Engineer: The target is a DHHA1 domain-containing protein from Vibrio vulnificus, possibly just one domain of it.

Target sequence: MEFCVFESVIAGYTVPTLNCNYMFASDAGNIMAEGVPFSATYQETGGYRKYSLRSVPNGGIDVSEIAAKFGGGGHKHAAGFKIALSELQWLDEPEGASYAL

The starting design is an 88-residue minibinder: MDLEFSDDEFKKFFNMSYEDALDFAKKKAGYKKEINPDDPKVRMLLSIAKYYFKRAYRRNKKKGKKVSSSALSAEYKVISKIFRLLLN

Predicted complex (target, then binder):
Amino acid sequence: MEFCVFESVIAGYTVPTLNCNYMFASDAGNIMAEGVPFSATYQETGGYRKYSLRSVPNGGIDVSEIAAKFGGGGHKHAAGFKIALSELQWLDEPEGASYAL
Amino acid sequence: MDLEFSDDEFKKFFNMSYEDALDFAKKKAGYKKEINPDDPKVRMLLSIAKYYFKRAYRRNKKKGKKVSSSALSAEYKVISKIFRLLLN
Repeated sequence: MEFCVFESVIAGYTVPTLNCNYMFASDAGNIMAEGVPFSATYQETGGYRKYSLRSVPNGGIDVSEIAAKFGGGGHKHAAGFKIALSELQWLDEPEGASYAL
Repeated sequence: MDLEFSDDEFKKFFNMSYEDALDFAKKKAGYKKEINPDDPKVRMLLSIAKYYFKRAYRRNKKKGKKVSSSALSAEYKVISKIFRLLLN
């Protein structure tokens, strides 16, 4: 099982991002959220890319507001949203990196 | 746990295999417990550590400064937390 942390642009923020099974989303997201506005993990399943956002109480932002921009929601420091893979496949960009949402 | 890393160690770590990165962590922190390098959680933690090592190295290389614990407070905290989680 391979893991690769990279940076994404989400709602104008450049954040650490990891593609991983949902079982790792909380642990990985909470660790990566230190020292940044928030972190992101995602899993692609069921025709969707499902994002999990995490932020820390000290210095992190309200990720429920970020998730709401994409039709999702949650709690101040743990929220999520999903994007249909068909919408991602219409973008003519390099693999995953710097993907703006 | 008070960890310190040279610039060379920062550069080498993010290019290591999971097995070598784990061995490096064991040597730095005084390891006593067997850890499976194929455990997905171990690999996840090592991959996050590699990212933070790389981030710290690039930032300090660009400024021409040595990597130090005080200059890396966020990166140092994350790396130290990961090493604690791996060795417990």

Where does it sit?

Analyst: Its third helix lies across target F3, V5, F24, A28, I31 and M32, with the acidic E2, E7 and D27 nearby. Its fourth helix meets target I31 and E34. All structures and binding changes here are computed predictions, unconfirmed by measurement.

Engineer: Would mutating the binder with M44K/R55L hurt how it sticks?

Analyst: Yes, it's predicted to hurt badly. Binder M44 nestles against target F3, F24 and A28, while R55 only grazes target V36. The candidate has no reliable pose. Burying lysine's charge in that greasy patch is a plausible cause, though neither mutation is isolated.

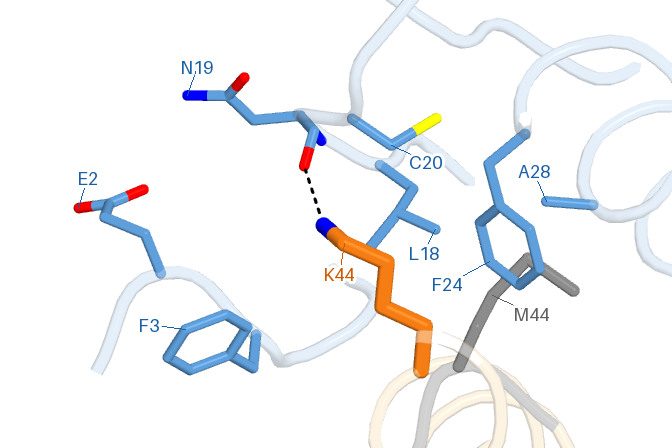
M44K near target F3, F24 and A28, with the old side chain gray, the new one orange and target residues blue. Each close-up shows one of several predicted models, with close polar atoms joined by dashes; the description keeps to bonds found in a majority of the models.

Engineer: Verdict on Y51M/K77S/I82Y?

Analyst: Strongly detrimental, by prediction, with no convincing placement. Binder Y51 rests on target V5, E7 and P16 and hydrogen-bonds to E7; methionine has neither its ring nor its hydroxyl. Binder K77 hardly reaches target E34, but tyrosine replacing I82 might crowd target I31.

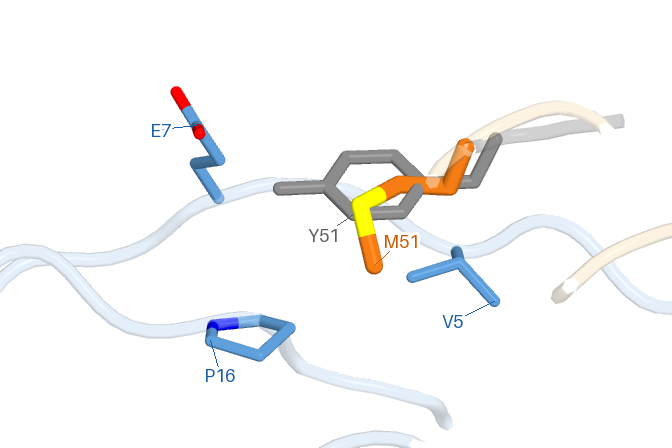
Y51M beside target V5, E7 and P16.

Engineer: Y51Q/L85R: keep or toss, binding-wise?

Analyst: Toss; predicted binding falls sharply, and the pose is uncertain. Glutamine can hydrogen-bond but lacks tyrosine's flat face, and arginine puts a charge where binder L85 touches the hydrophobic target I31.

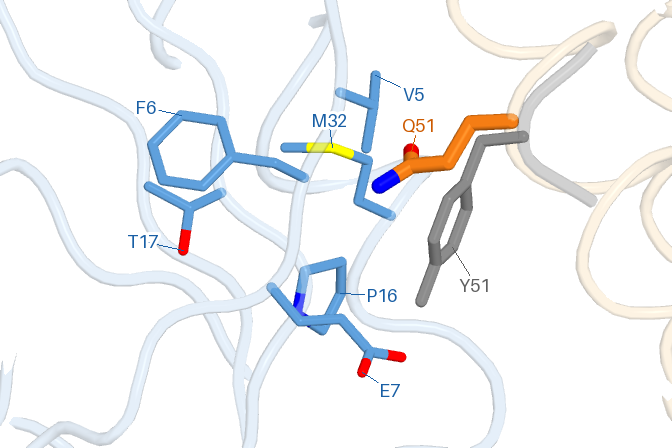
Y51Q overlaid on the baseline's pose, near target V5, E7 and P16.

Engineer: Estimate whether R43M improves, impairs or maintains binding.

Analyst: It likely impairs it. Binder R43 touches target F3 and forms a salt bridge with target E2. Methionine keeps the F3 contact and adds target M1, which apparently doesn't repay the lost charge pair.

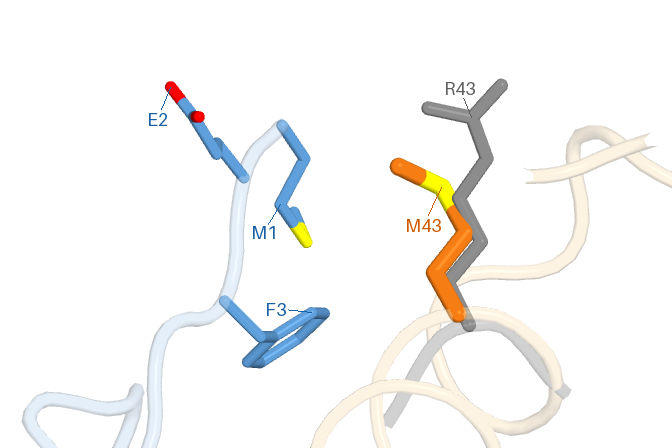
R43M beside target M1, E2 and F3.

Engineer: What would you expect from R43A/Y51F/L85M?

Analyst: Expect weaker binding. Alanine gives up the bridge to target E2, phenylalanine keeps its packing but loses the bond to target E7, and methionine only skims target I31. Binder S47 also loses its hydrogen bond to the target F3 backbone.

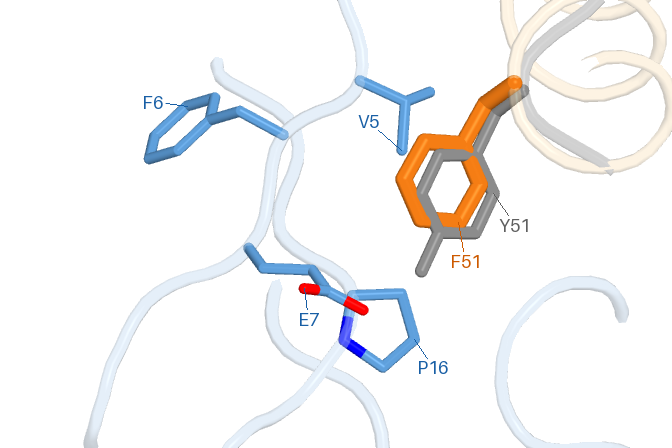
Y51F beside target V5, E7 and P16.

Engineer: Would R43Y/V78A/L85F hurt?

Analyst: Yes, severely, in the prediction. Tyrosine lies against target E2 and F3 without a salt bridge, alanine loosens the contact with target E34, and phenylalanine still meets target I31. Binder K81 gains a bridge to E34, so the contacts don't fully explain a drop this large.

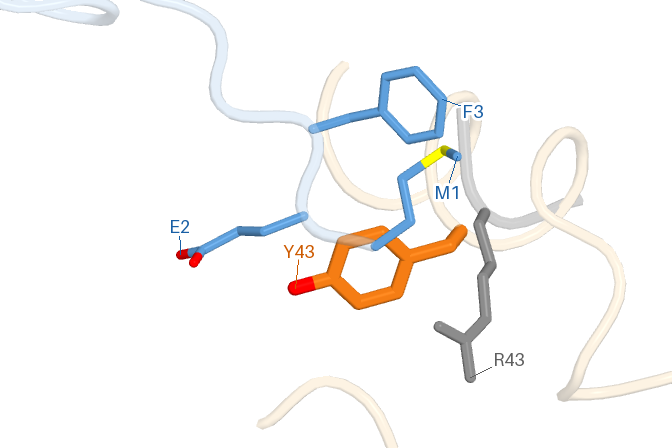
R43Y next to target M1, E2 and F3.

Engineer: Verdict on Y51F/K77E/L85A?

Analyst: Predicted to be detrimental. Phenylalanine adds contact with target F6 but cannot hydrogen-bond to target E7. Glutamate brings a like charge close to target E34, and alanine no longer reaches target I31. Binder K81 pairs with E34, apparently too little compensation.

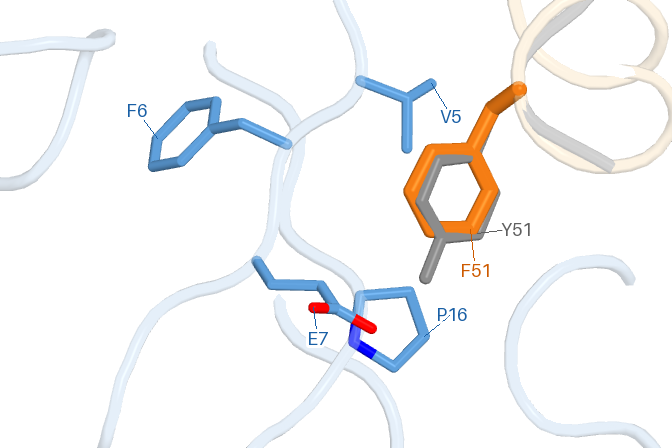
Y51F among target V5, F6, E7 and P16.

Engineer: Y18I/I48V: keep or toss?

Analyst: Toss; modelled binding worsens. Binder Y18 hydrogen-bonds to the target F3 backbone, which isoleucine's side chain cannot do. Binder I48 spans target V5, A28, I31 and M32, whereas the shorter valine reaches only V5 and M32. Binder M44 also slips off target F24.

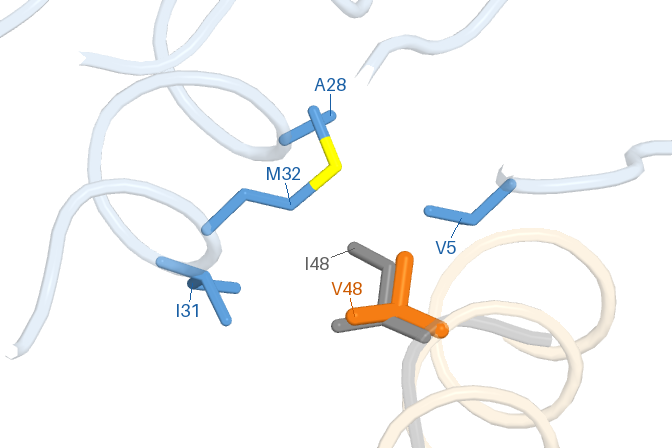
I48V facing target V5, A28, I31 and M32.

Engineer: What's your estimate for S69K?

Analyst: It likely improves binding, and becomes the baseline. Neither serine nor lysine makes lasting contact with the target, so contacts don't explain it. Extra positive charge might suit this acidic target, but that is conjecture.

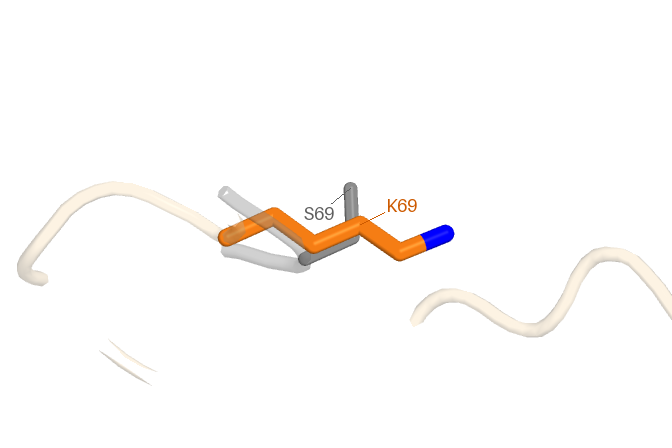
S69K, with no target residue close enough to draw.

Engineer: What would you expect from D38N/K41Y/V78A?

Analyst: Expect stronger binding, so all three carry forward. Binder K41 forms a salt bridge with target D27; tyrosine hydrogen-bonds to it instead and lays its ring against target F24 and D27. Binder position 38 stays out of contact, and A78 only brushes target I31 and E34.

Elsewhere, binder M44 and I48 gain target L18, although I48 leaves target M32 and binder Y18 and R43 lose bonds to the target backbone. The new ring is an appealing explanation, but it isn't isolated.

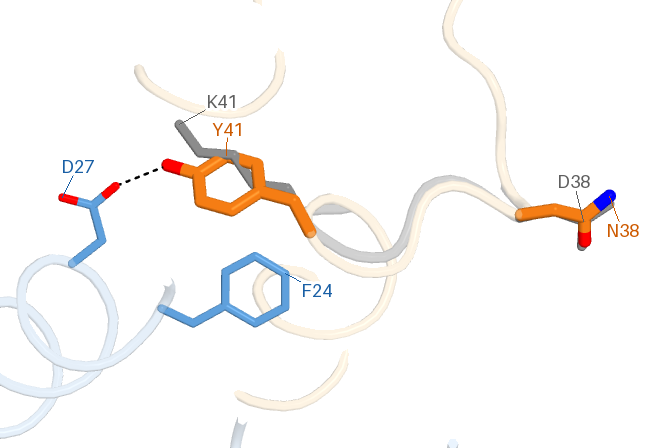
K41Y and D38N, with target F24 and D27.

Engineer: Would N38D/K69E hurt?

Analyst: Yes, it's predicted to. Neither position touches the target steadily, before or after, and binder L85 even gains contact with target I31. Both mutations make the binder more negative, so long-range repulsion is a possibility.

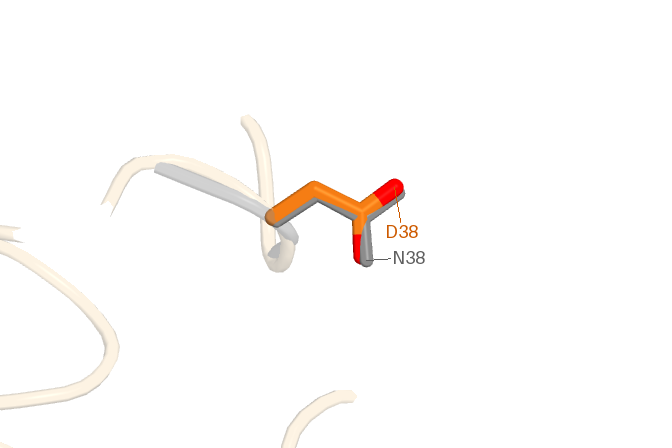
N38D, with no target residue near enough to show.

Engineer: Verdict on M44R/I48Y?

Analyst: Heavily detrimental in the model, leaving no trustworthy pose. Between them, binder M44 and I48 cover target F3, V5, L18, F24 and A28. A charge and a bulky ring probably fit poorly in that hydrophobic center.

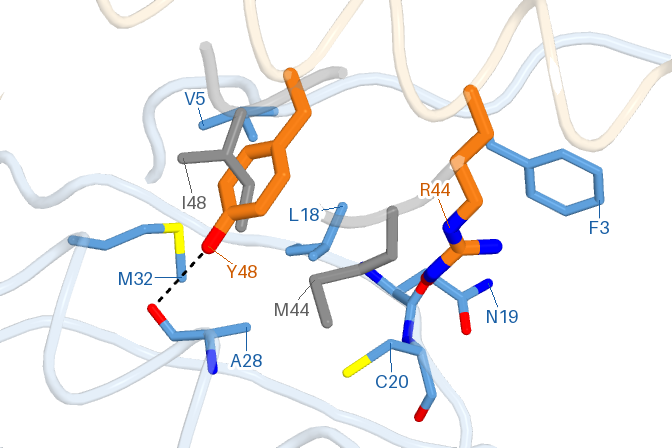
M44R and I48Y amid target F3, V5, L18 and A28.

Engineer: A74L/L85M: keep or toss?

Analyst: Either; predicted binding is about the same, so the baseline stays. Leucine firms up a glancing contact with target E34, and methionine does likewise with target D27 and I31. Binder Y18 regains its backbone bond, but binder K77 and K81 come off E34, so gains and losses may cancel.

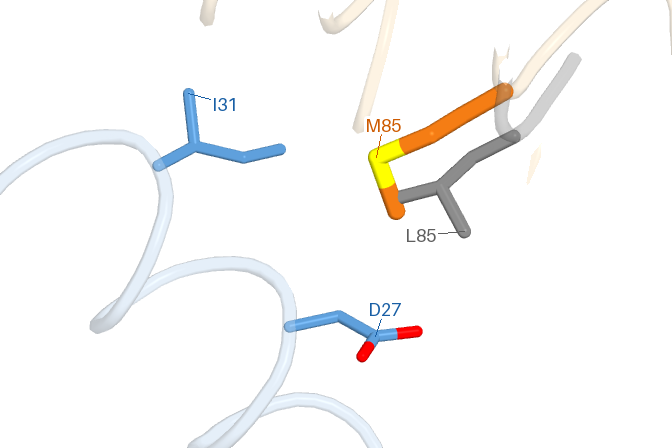
L85M beside target D27 and I31.

Engineer: Does Y52F/I82V improve, impair or maintain binding?

Analyst: It likely improves it, and this candidate becomes the baseline. Phenylalanine gives up tyrosine's hydrogen bond to the target M32 backbone but touches both M32 and target I31. Valine retains the I31 contact. Binder I48 now reaches both residues and Y18 recovers its bond to target F3, though binder K81 loses contacts. Closer hydrophobic packing may be the reason.

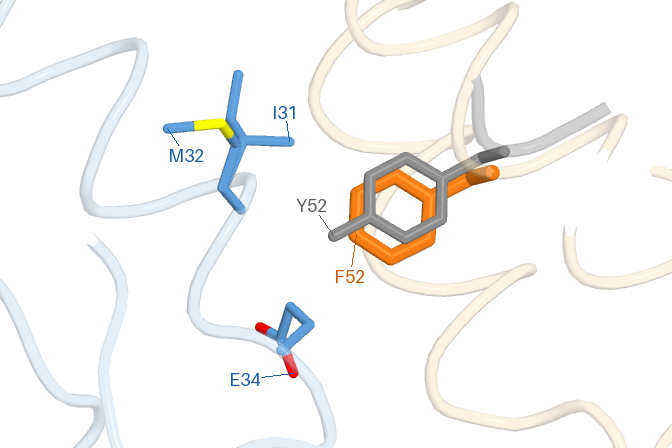
Y52F near target I31, M32 and E34.

Engineer: What would you expect from Y51F/L85V?

Analyst: Weaker binding, probably. The ring stays on target V5, E7 and P16, minus the hydrogen bond, and valine loses leucine's contact with target D27. Binder I48 also leaves target L18, and F52 leaves target I31. Every Y51F candidate so far alters binder position 85 too, so the hydroxyl's own worth is unresolved.

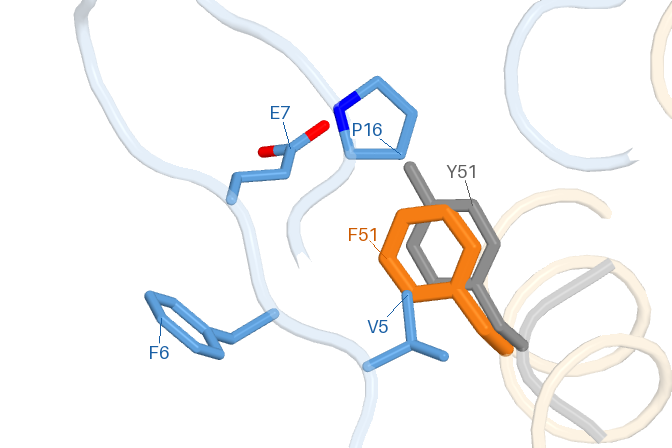
Y51F against target V5, E7 and P16.

Engineer: Would A74Q/A78Q hurt?

Analyst: Yes, it's predicted to hurt a great deal, and no dependable pose emerges. Both binder alanines sit against target E34. Leucine is tolerated at 74 in an earlier candidate, so crowding at 78 or the added polarity seems likelier than size at 74.

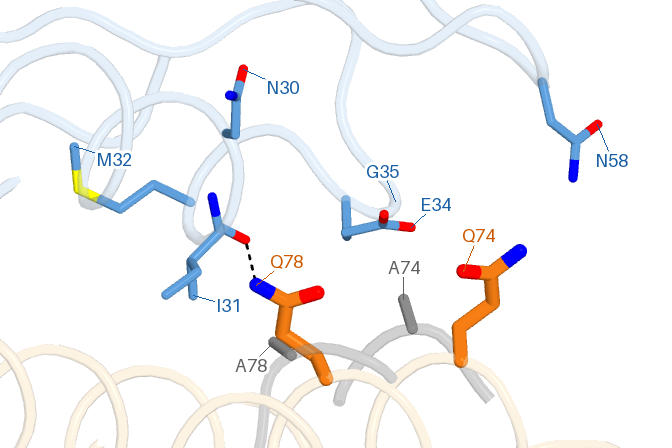
A74Q and A78Q near target I31, E34 and G35.

Engineer: Verdict on L45P/Y51R?

Analyst: Very detrimental, as computed, with the placement unresolved. Binder L45 makes only faint contact with target I31, but proline can disrupt the main binding helix. Arginine might pair with target E7, yet removes the ring lying on target V5 and P16.

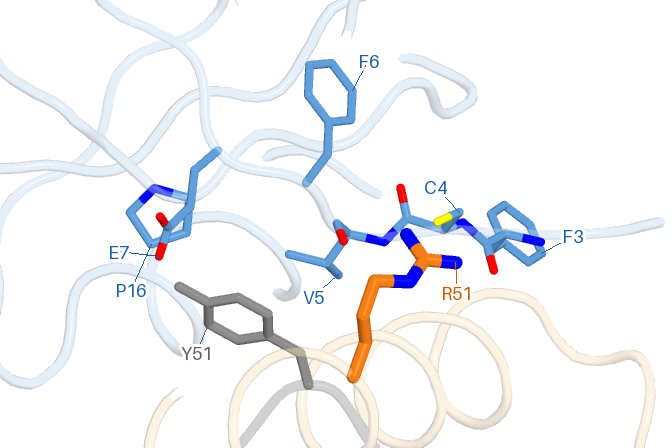
Y51R overlaid on the baseline's pose, near target V5, E7 and P16.

Engineer: F10L/A78M/V82I: keep or toss?

Analyst: Toss; predicted binding is much worse. Binder position 10 stays off the target, methionine still touches target E34, and isoleucine still touches target I31. However, binder M44 and I48 lose target L18, and A74 loses E34. The larger side chains may prop the interface open, or F10L may unsettle the binder's fold.

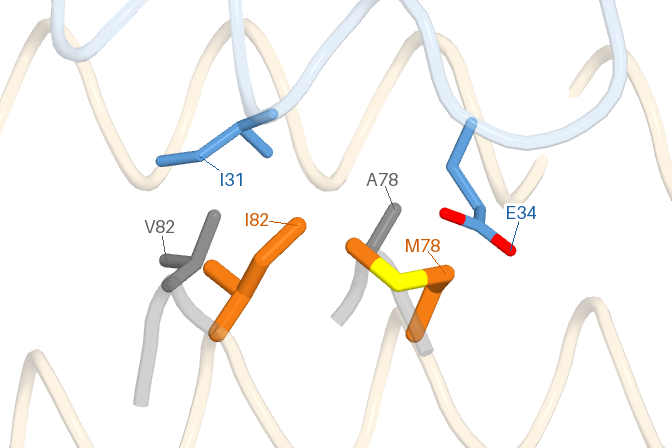
A78M and V82I facing target I31 and E34.

Engineer: And your estimate for K63S/S80V?

Analyst: It likely maintains binding, so the baseline stands. Neither binder position engages the target in either form. Losing this lysine has little effect, which cautions against explaining everything by overall charge.

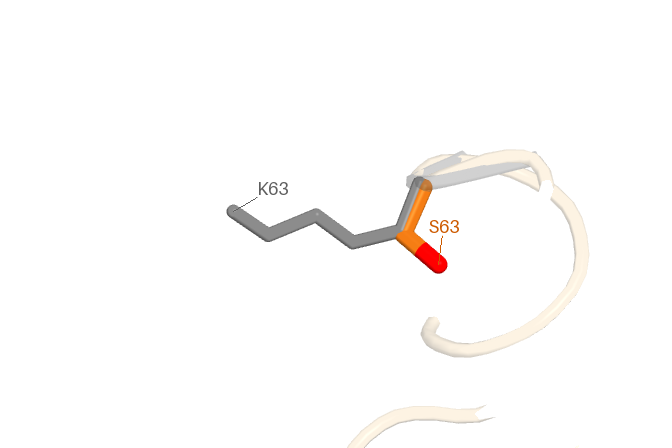
K63S, with no target residue within drawing range.

Engineer: Which design comes out best overall?

Analyst: The one carrying D38N/K41Y/Y52F/S69K/V78A/I82V. It is predicted to bind far better than the start, with a confidently modelled interface.

Its sequence is: MDLEFSDDEFKKFFNMSYEDALDFAKKKAGYKKEINPNDPYVRMLLSIAKYFFKRAYRRNKKKGKKVSKSALSAEYKAISKVFRLLLN

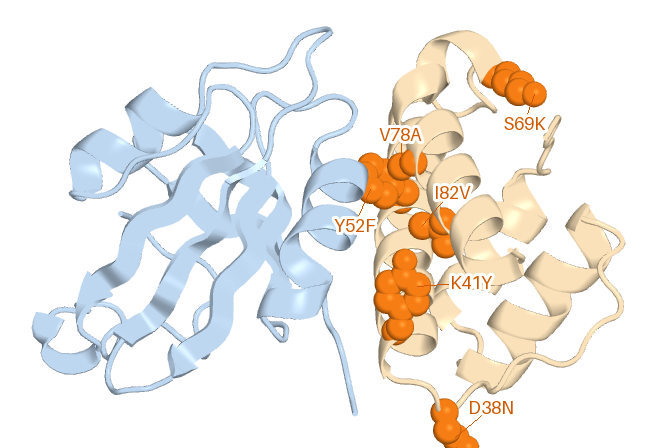
The final complex, with the target pale blue, the binder pale orange and side chains that differ from the start as orange spheres.

Engineer: So what does this target want from a binder?

Analyst: The predictions favor a hydrophobic center on the third helix: binder M44, I48 and F52 covering target F3, L18, F24, A28, I31 and M32. Tyrosines flank it, combining packing with hydrogen bonds, binder Y41 to target D27 and Y51 to target E7. Binder Y18 and S47 hold the target F3 backbone. Arginine is preferred at binder 43, though its bridge to target E2 is absent from the final model.

On the fourth helix, they favor compact A78 and V82 against target E34 and I31, K81 pairing with E34, and a leucine or methionine at 85. Away from the interface, they favor binder K69, for unclear reasons.

Most evidence comes from combined mutations, but it argues against charge or extra bulk in the center, replacing binder Y51, long side chains at 78, acidic residues near target E34, and proline in the binding helix.